# Designing a nanobody against bleomycin resistance protein

The target is the bleomycin resistance protein of Acinetobacter. The site of interest combines a helical surface with nearby strands and loops.

Target sequence: MLINLIVLKVENIERSKNFYRQFGLEFQTEQHGNGPQHYSCMMNGLVFEIYPAATDLNNLTQNIRLGFHVENLVELLKNMIDIEKIILQPQLTSFGFRAVIMNHDRHIIELTERSK

Starting nanobody (VHH) sequence: DVQLVESGGGLVQAGGSLRVSCAASGRTSSILIMGWFRQAPGKEREFVAAIILGYDYTYYADSVKGRFTISRDSAKNTVYLQMNSLKPEDTAVYYCAALVKINDLLFTDEDAYDYWGQGTQVTVSS

Co-folded model of the target and the binder:
Amino acid sequence: MLINLIVLKVENIERSKNFYRQFGLEFQTEQHGNGPQHYSCMMNGLVFEIYPAATDLNNLTQNIRLGFHVENLVELLKNMIDIEKIILQPQLTSFGFRAVIMNHDRHIIELTERSK
Amino acid sequence: DVQLVESGGGLVQAGGSLRVSCAASGRTSSILIMGWFRQAPGKEREFVAAIILGYDYTYYADSVKGRFTISRDSAKNTVYLQMNSLKPEDTAVYYCAALVKINDLLFTDEDAYDYWGQGTQVTVSS
């Protein structure tokens, strides 16, 4: 069993797309029928999408934690925008070299550096 | 509150070694990261090294990597910066800093740190 779709509903799709692009994700603009314009990214069979919550803030994706494997974690964080907090500064843990941040959407993002 | 006191600065010839220390007192259990920064005359203060407490992960600026070693003595609440193969461009006031409060800044940014020592002068003669 594999996860094949994640949808994040956000207040500003441009800002959130640009946040996730910092990890190397490439998005395409999509619109299905009469639905809203959104962004979609394919990652190894997983569709990762960013949708507008429109005017209903109850539709915002909250209390989510997403993990990504990245290269050069410290350099990535030096240049990263839209960090609201660095909850765990980059350090070696039992799960590898990783950091935990909160972004402008209040999404919790775990960034783990790939083994060399 | 946390108080930091640096010591061990001095004059040393190029190629020599020096160890500076930072003793922490006060609410030391709240410290998340101990860092070393330096400021040469006429220059901005720059990151040198940090130790993230817990697993004691160490990180170094590229300009000092391989020459400097940060370590700590948890029993004494003291961190050390061992500086080897010193160069004249290492001449600066060396500052110890403690990061206590979670914020939005990486530990290499001086503005991430809440408490600072008064500094200790290191002078490397050619």

On the target, V74, L77 and K78 are helical, E84 through L88 and F97 lie in strands, and I83 and Q89 through T93 lie in loops. The nanobody meets them with its binding loops, CDR1, CDR2 and CDR3. Numbering runs sequentially along each chain, without an antibody scheme.

All structures and binding effects here are computed, not measured. Each candidate changes the binder, starting from the best design so far, and is compared with that design.

## I52L and L53Q

In CDR2, I52 rests against target Q91, while L53 has no steady contact. Are I52L and L53Q worth making?

Prediction: Probably not; binding is expected to fall sharply. No reliable complex emerges. Leucine branches differently from isoleucine and may fit Q91 poorly, but either change could be responsible. The starting design stays.

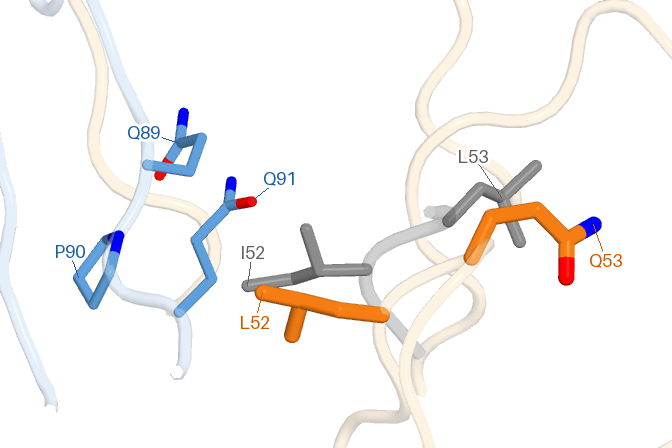
I52L and L53Q near target Q89, P90 and Q91, with old side chains gray, new ones orange and target residues blue. Each close-up shows one of several predicted models, with close polar atoms joined by dashes; the discussion ignores those that don't recur across predictions.

## G54T, L99Q and L105S

G54 in CDR2 has no steady contact. In CDR3, L99 grazes target Q89, and the L105 backbone hydrogen-bonds to it. Do G54T, L99Q and L105S tighten or loosen the modelled complex?

Prediction: They tighten it, and all three are kept. T54, Q99 and S105 repeat their predecessors' contact patterns, consistent with a backbone bond needing no leucine side chain. Elsewhere, binder I52 gains target Q89, Y57 gains target L92 and D104 gains target E84, while T108 loses its packing against target K78. The benefit may come from this resettling, though no single change can be credited.

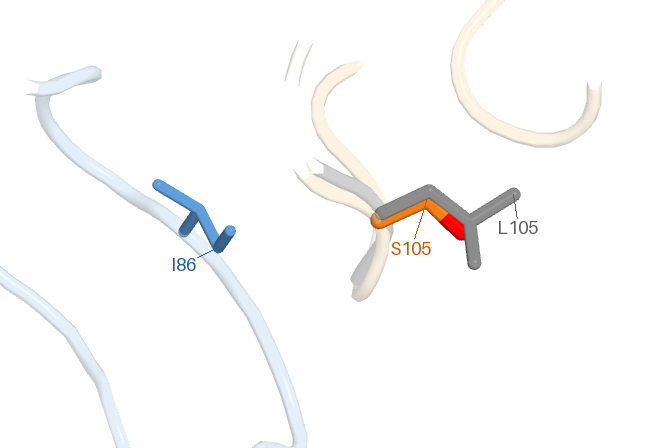
L105S beside target I86.

## Y57I, D104N and S105A

Y57 in CDR2 lies against target Q91, L92 and F97. In CDR3, D104 touches target I83 and E84, and the S105 backbone bonds to target Q89. Will the Y57I, D104N and S105A candidate bind worse?

Prediction: Yes, worse in the model, so it is dropped. N104 and A105 preserve the old contacts, but I57 reaches only Q91. Losing the broad aromatic ring is the likeliest cause.

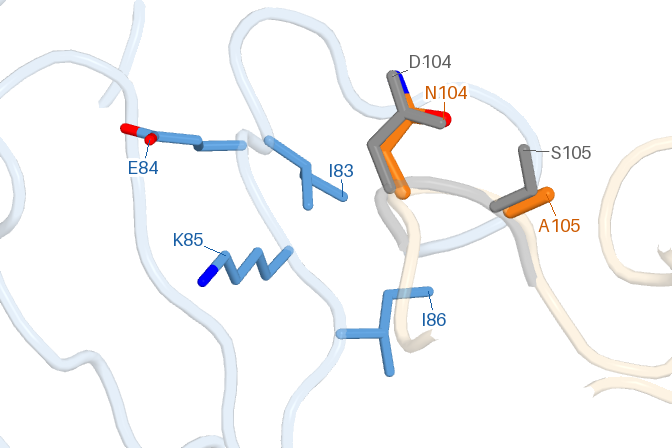
D104N and S105A with target I83, E84, K85 and I86.

## K101E and D104N

In CDR3, K101 has no steady partner, and D104 sits against target I83 and E84. Would K101E with D104N bind more weakly or more strongly?

Prediction: More strongly, most likely, and both changes carry forward. E101 remains without a partner and N104 keeps the same neighbours, so contacts do not explain the gain. Removing a negative charge beside E84 may help, but that change is never tested alone.

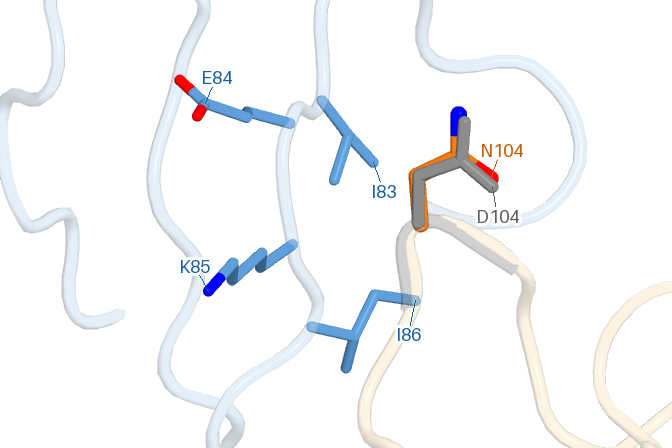
D104N with target I83, E84, K85 and I86.

## F107Y

F107 in CDR3 presses against target Q89 and P90, and its backbone hydrogen-bonds to Q89. Is F107Y good or bad for binding?

Prediction: Very bad, by the computation, which finds no dependable pose. Tyrosine adds only a hydroxyl, suggesting that the ring's tip has little room or no partner for a polar group. F107 stays.

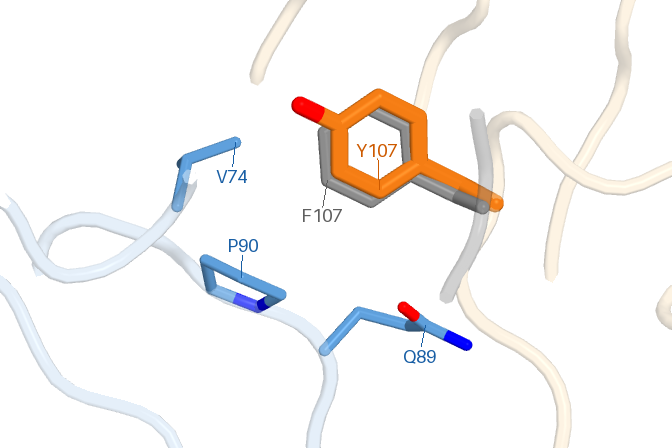
F107Y near target V74, Q89 and P90.

## F107L

F107L replaces the same ring, which lies on target Q89 and P90, with a smaller nonpolar group. How does it stack up against the best design so far?

Prediction: Far behind in computed binding, with no settled placement, so it is discarded. Hydrophobicity alone seems insufficient; a flat aromatic face probably suits the proline better.

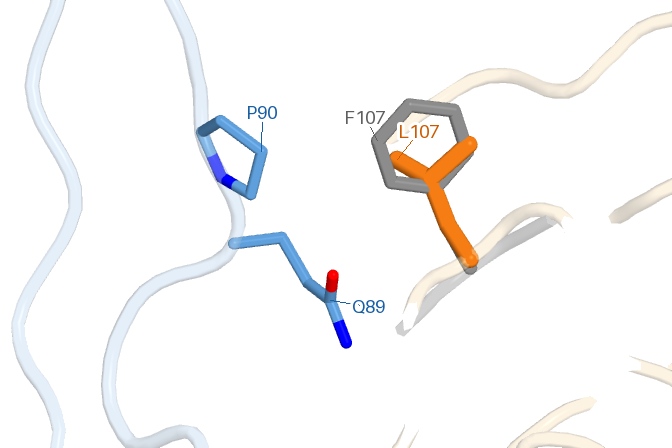
F107L laid onto the earlier design's pose, with target Q89 and P90.

## L106K

L106 in CDR3 nestles among target L77, K78, I86 and P90. Is L106K worth making?

Prediction: Probably not; a large loss of binding is predicted, and the binder cannot be placed reliably. Lysine would bring a positive charge into a mostly nonpolar patch beside K78, which is probably costly. L106 stays.

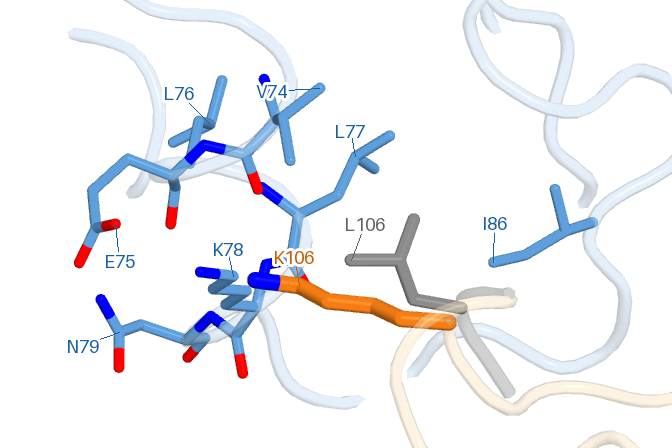
L106K laid onto the earlier pose, with target V74 through N79 and I86.

## I52M and T108S

I52 contacts target Q89 and Q91, while T108 in CDR3 only brushes target K78. Do I52M and T108S tighten or loosen the modelled complex?

Prediction: They loosen it greatly, leaving no trustworthy pose, and are dropped. Flexible methionine may substitute poorly for compact isoleucine, although T108S could contribute.

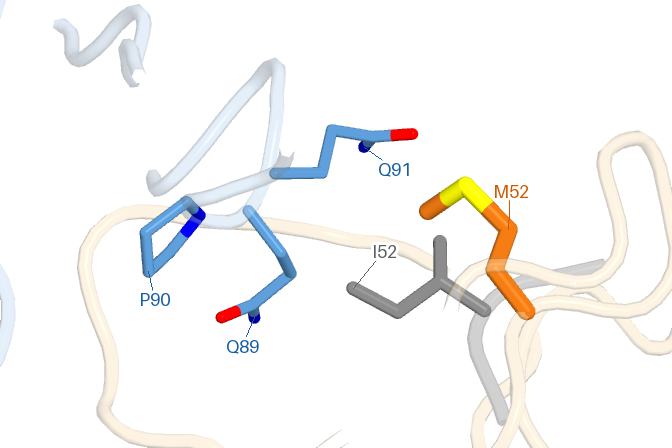
I52M laid onto the earlier pose, with target Q89, P90 and Q91.

## T54K, I102P and L106P

T54 grazes target Q91, I102 in CDR3 lies against target K85 and I87, and L106 meets target L77, K78, I86 and P90. Will the T54K, I102P and L106P candidate bind worse?

Prediction: Yes, far worse in the model, with no credible complex, so none is kept. The prolines remove packing side chains and restrict the backbone, which may distort CDR3.

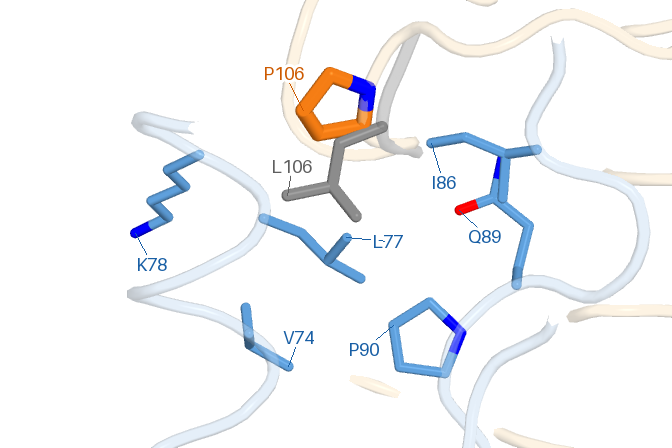
L106P laid onto the earlier pose, with target residues including L77, K78, I86 and P90.

## N103I

N103 in CDR3 forms a backbone-to-backbone hydrogen bond with target I86. Would N103I bind more weakly or more strongly?

Prediction: Much more weakly, most likely. No reliable pose is found, and N103 stays. A backbone bond does not explain why the side chain matters; perhaps asparagine supports the loop shape that presents it.

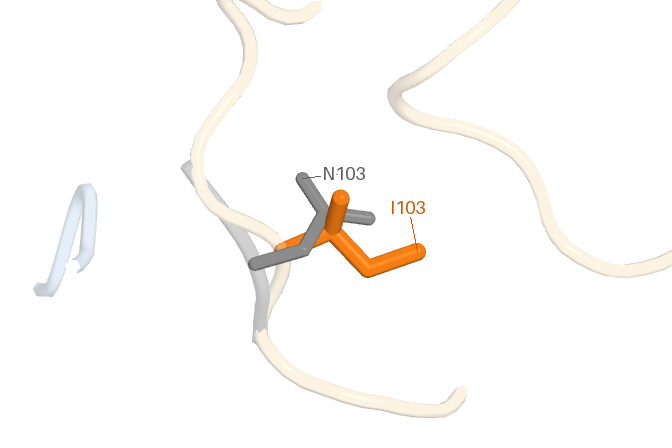
N103I laid onto the earlier pose, with no target residue close enough to draw.

## I102P, S105L and L106P

I102 touches target K85 and I87, the S105 backbone bonds to target Q89, and L106 occupies the patch around target L77 and I86. Are I102P, S105L and L106P good or bad for binding?

Prediction: Very bad; the model gives no dependable complex, and the candidate is dropped. Leucine at 105 is tolerated in the starting design, so the prolines are the stronger suspects.

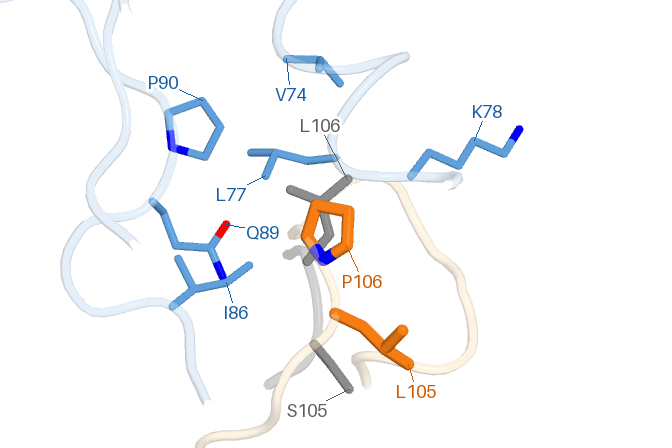
L106P and S105L with target V74, L77, K78, I86, Q89 and P90.

## I52W, L106G and F107T

I52 meets target Q89 and Q91, L106 the patch around target L77, and F107 target Q89 and P90. How does a candidate with I52W, L106G and F107T compare with the best design so far?

Prediction: Far behind in expected binding, without a settled pose, so it is set aside. Glycine and threonine strip nonpolar surface from CDR3, while tryptophan may crowd CDR2. Their effects cannot be separated.

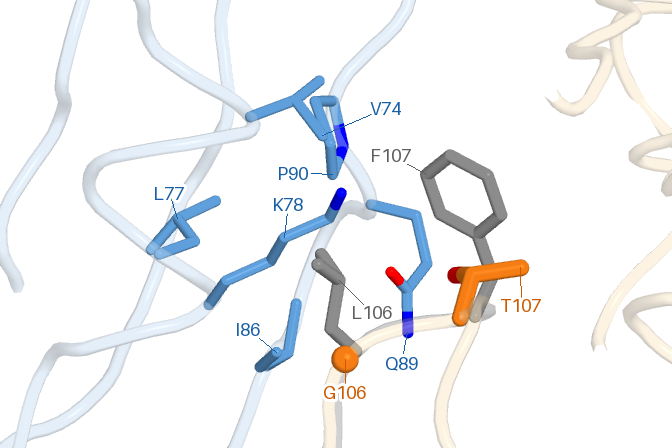
L106G and F107T laid onto the earlier pose, with target residues including L77, I86, Q89 and P90.

## N103D

N103 pairs its backbone with that of target I86, and aspartate has nearly the same shape. Is N103D worth making?

Prediction: Probably not; predicted binding drops steeply and the placement becomes uncertain. Since both a nonpolar and a charged replacement fail, the neutral amide itself may matter. N103 stays.

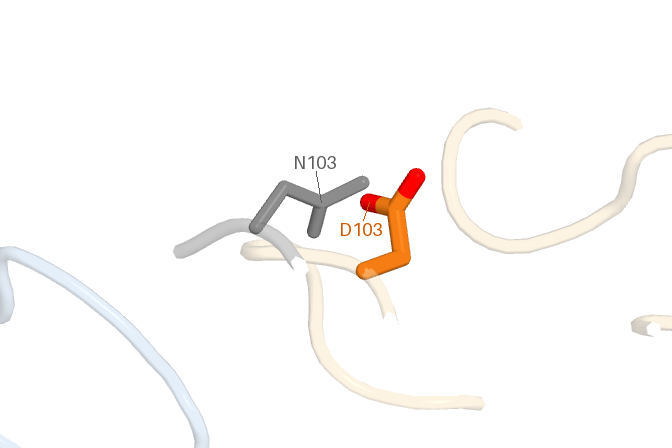
N103D, with no target residue close enough to draw.

## Y57M

Y57 spans target Q91, L92 and F97. Does Y57M tighten or loosen the modelled complex?

Prediction: It loosens it severely, leaving no reliable pose, so Y57 stays. This lone change supports the earlier inference that an aromatic ring covers this surface better than an aliphatic chain.

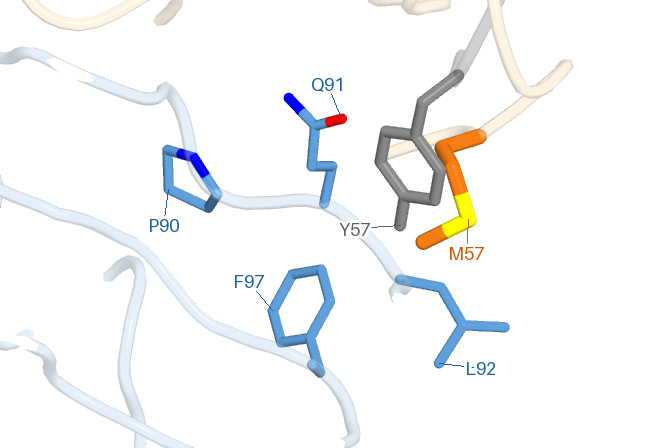
Y57M with target P90, Q91, L92 and F97.

## I33M

I33 in CDR1 rests against target Q89. Will the I33M candidate bind worse?

Prediction: No, far better in the model, and the change is kept. M33 still touches Q89. Binder Y59 now lies against target P90 and hydrogen-bonds to its backbone, while binder F107 reaches target V74. The longer, unbranched methionine may let the neighbouring loops seat more closely.

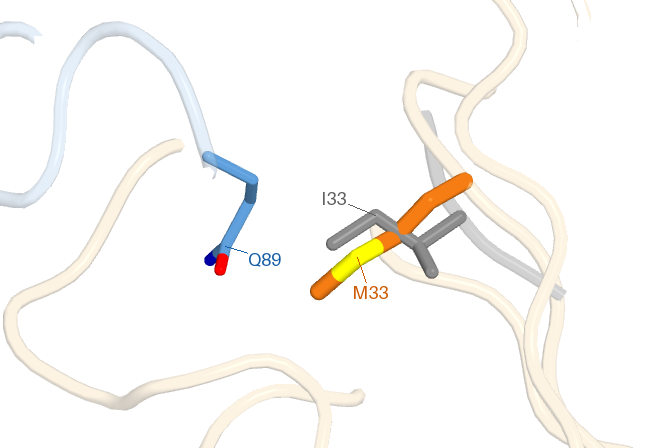
I33M beside target Q89.

## T54K, S105G and L106P

T54 skims target L88 and Q91, the S105 backbone bonds to target Q89, and L106 contacts target L77, K78, I86 and P90. Would T54K, S105G and L106P make binding weaker or stronger?

Prediction: Much weaker, most likely, with no credible pose, so all are dropped. Every candidate containing L106P fares badly, which fits a need for leucine, although that change never appears alone.

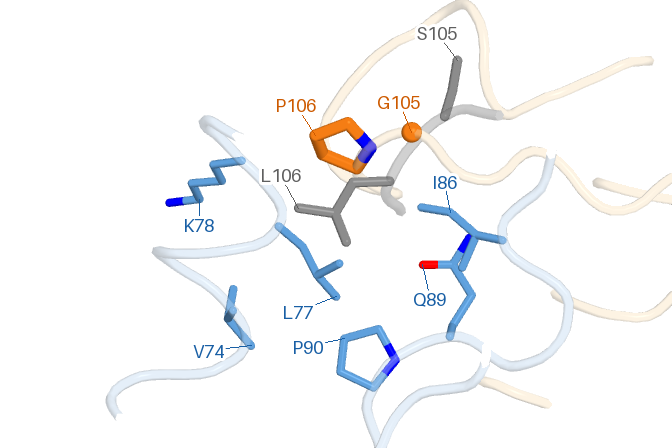
L106P and S105G laid onto the earlier pose, with target residues including L77, K78, I86 and P90.

## T54R and F107Y

T54 lightly touches target L88 and Q91. F107 now lies against target V74 and P90, keeping its backbone bond to target Q89. Are T54R and F107Y good or bad for binding?

Prediction: Very bad in the model, and neither is kept. The pose shifts, and neither R54 nor Y107 holds a steady contact. Binder M33 loses target Q89, and binder Y55 loses target Q91 and T93. F107Y is damaging alone, so it probably contributes here.

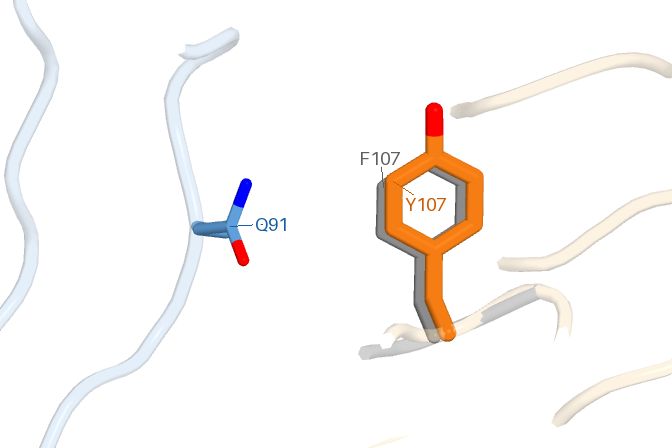
F107Y with target Q91, the old binder laid onto the new pose.

## D111S

D111 in CDR3 has no steady target contact. How does D111S stack up against the best design so far?

Prediction: Roughly level in computed binding. S111 also lacks a steady partner, which probably explains the indifference. The change is not adopted.

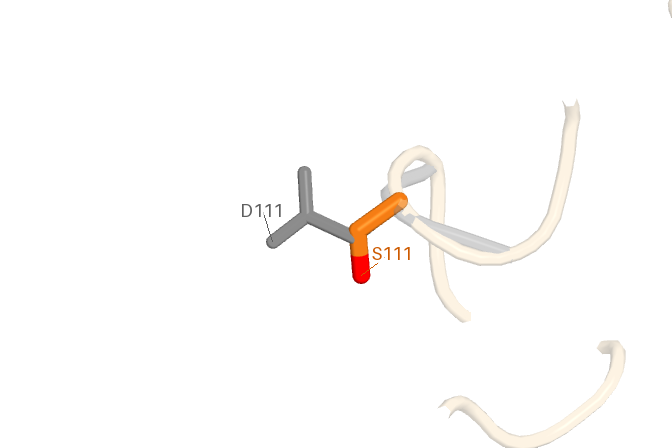
D111S, with no target residue close enough to draw.

## The final design and what the target wants

The best design overall carries I33M, G54T, L99Q, K101E, D104N and L105S. It is predicted to bind far better than the start, with a confidently modelled interface.

Final sequence: DVQLVESGGGLVQAGGSLRVSCAASGRTSSILMMGWFRQAPGKEREFVAAIILTYDYTYYADSVKGRFTISRDSAKNTVYLQMNSLKPEDTAVYYCAAQVEINNSLFTDEDAYDYWGQGTQVTVSS

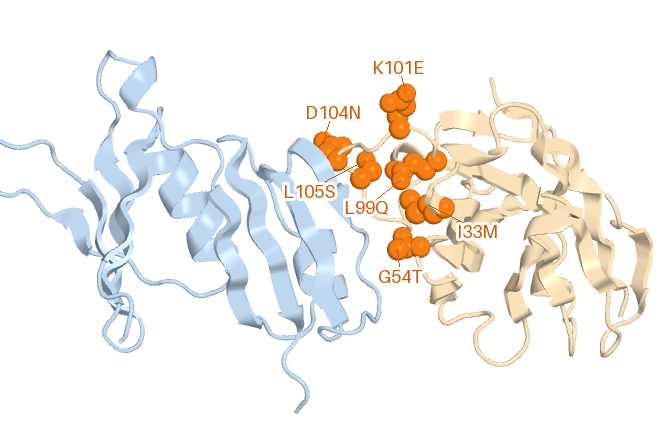
The final complex, with the target pale blue, the binder pale orange and side chains that differ from the start as orange spheres.

The predictions favor a CDR3 anchored by leucine at 106, against target L77, K78, I86 and P90, and phenylalanine at 107, against target V74 and P90. Backbone hydrogen bonds link binder N103 to target I86, and binder S105 and F107 to target Q89. Position 103 prefers asparagine, while 105 holds its bond with leucine, serine or alanine. Binder I102 and N104 line the target stretch from I83 to I87.

Around the target's Q89 to T93 loop, the predictions favor methionine at binder position 33, an aromatic tyrosine at 57 and probably isoleucine at 52, supported by Y55 and Y59. They argue against charge at 103 or 106, an added hydroxyl or lost ring at 107, aliphatic replacements at 57 and, less directly, prolines at 102 and 106.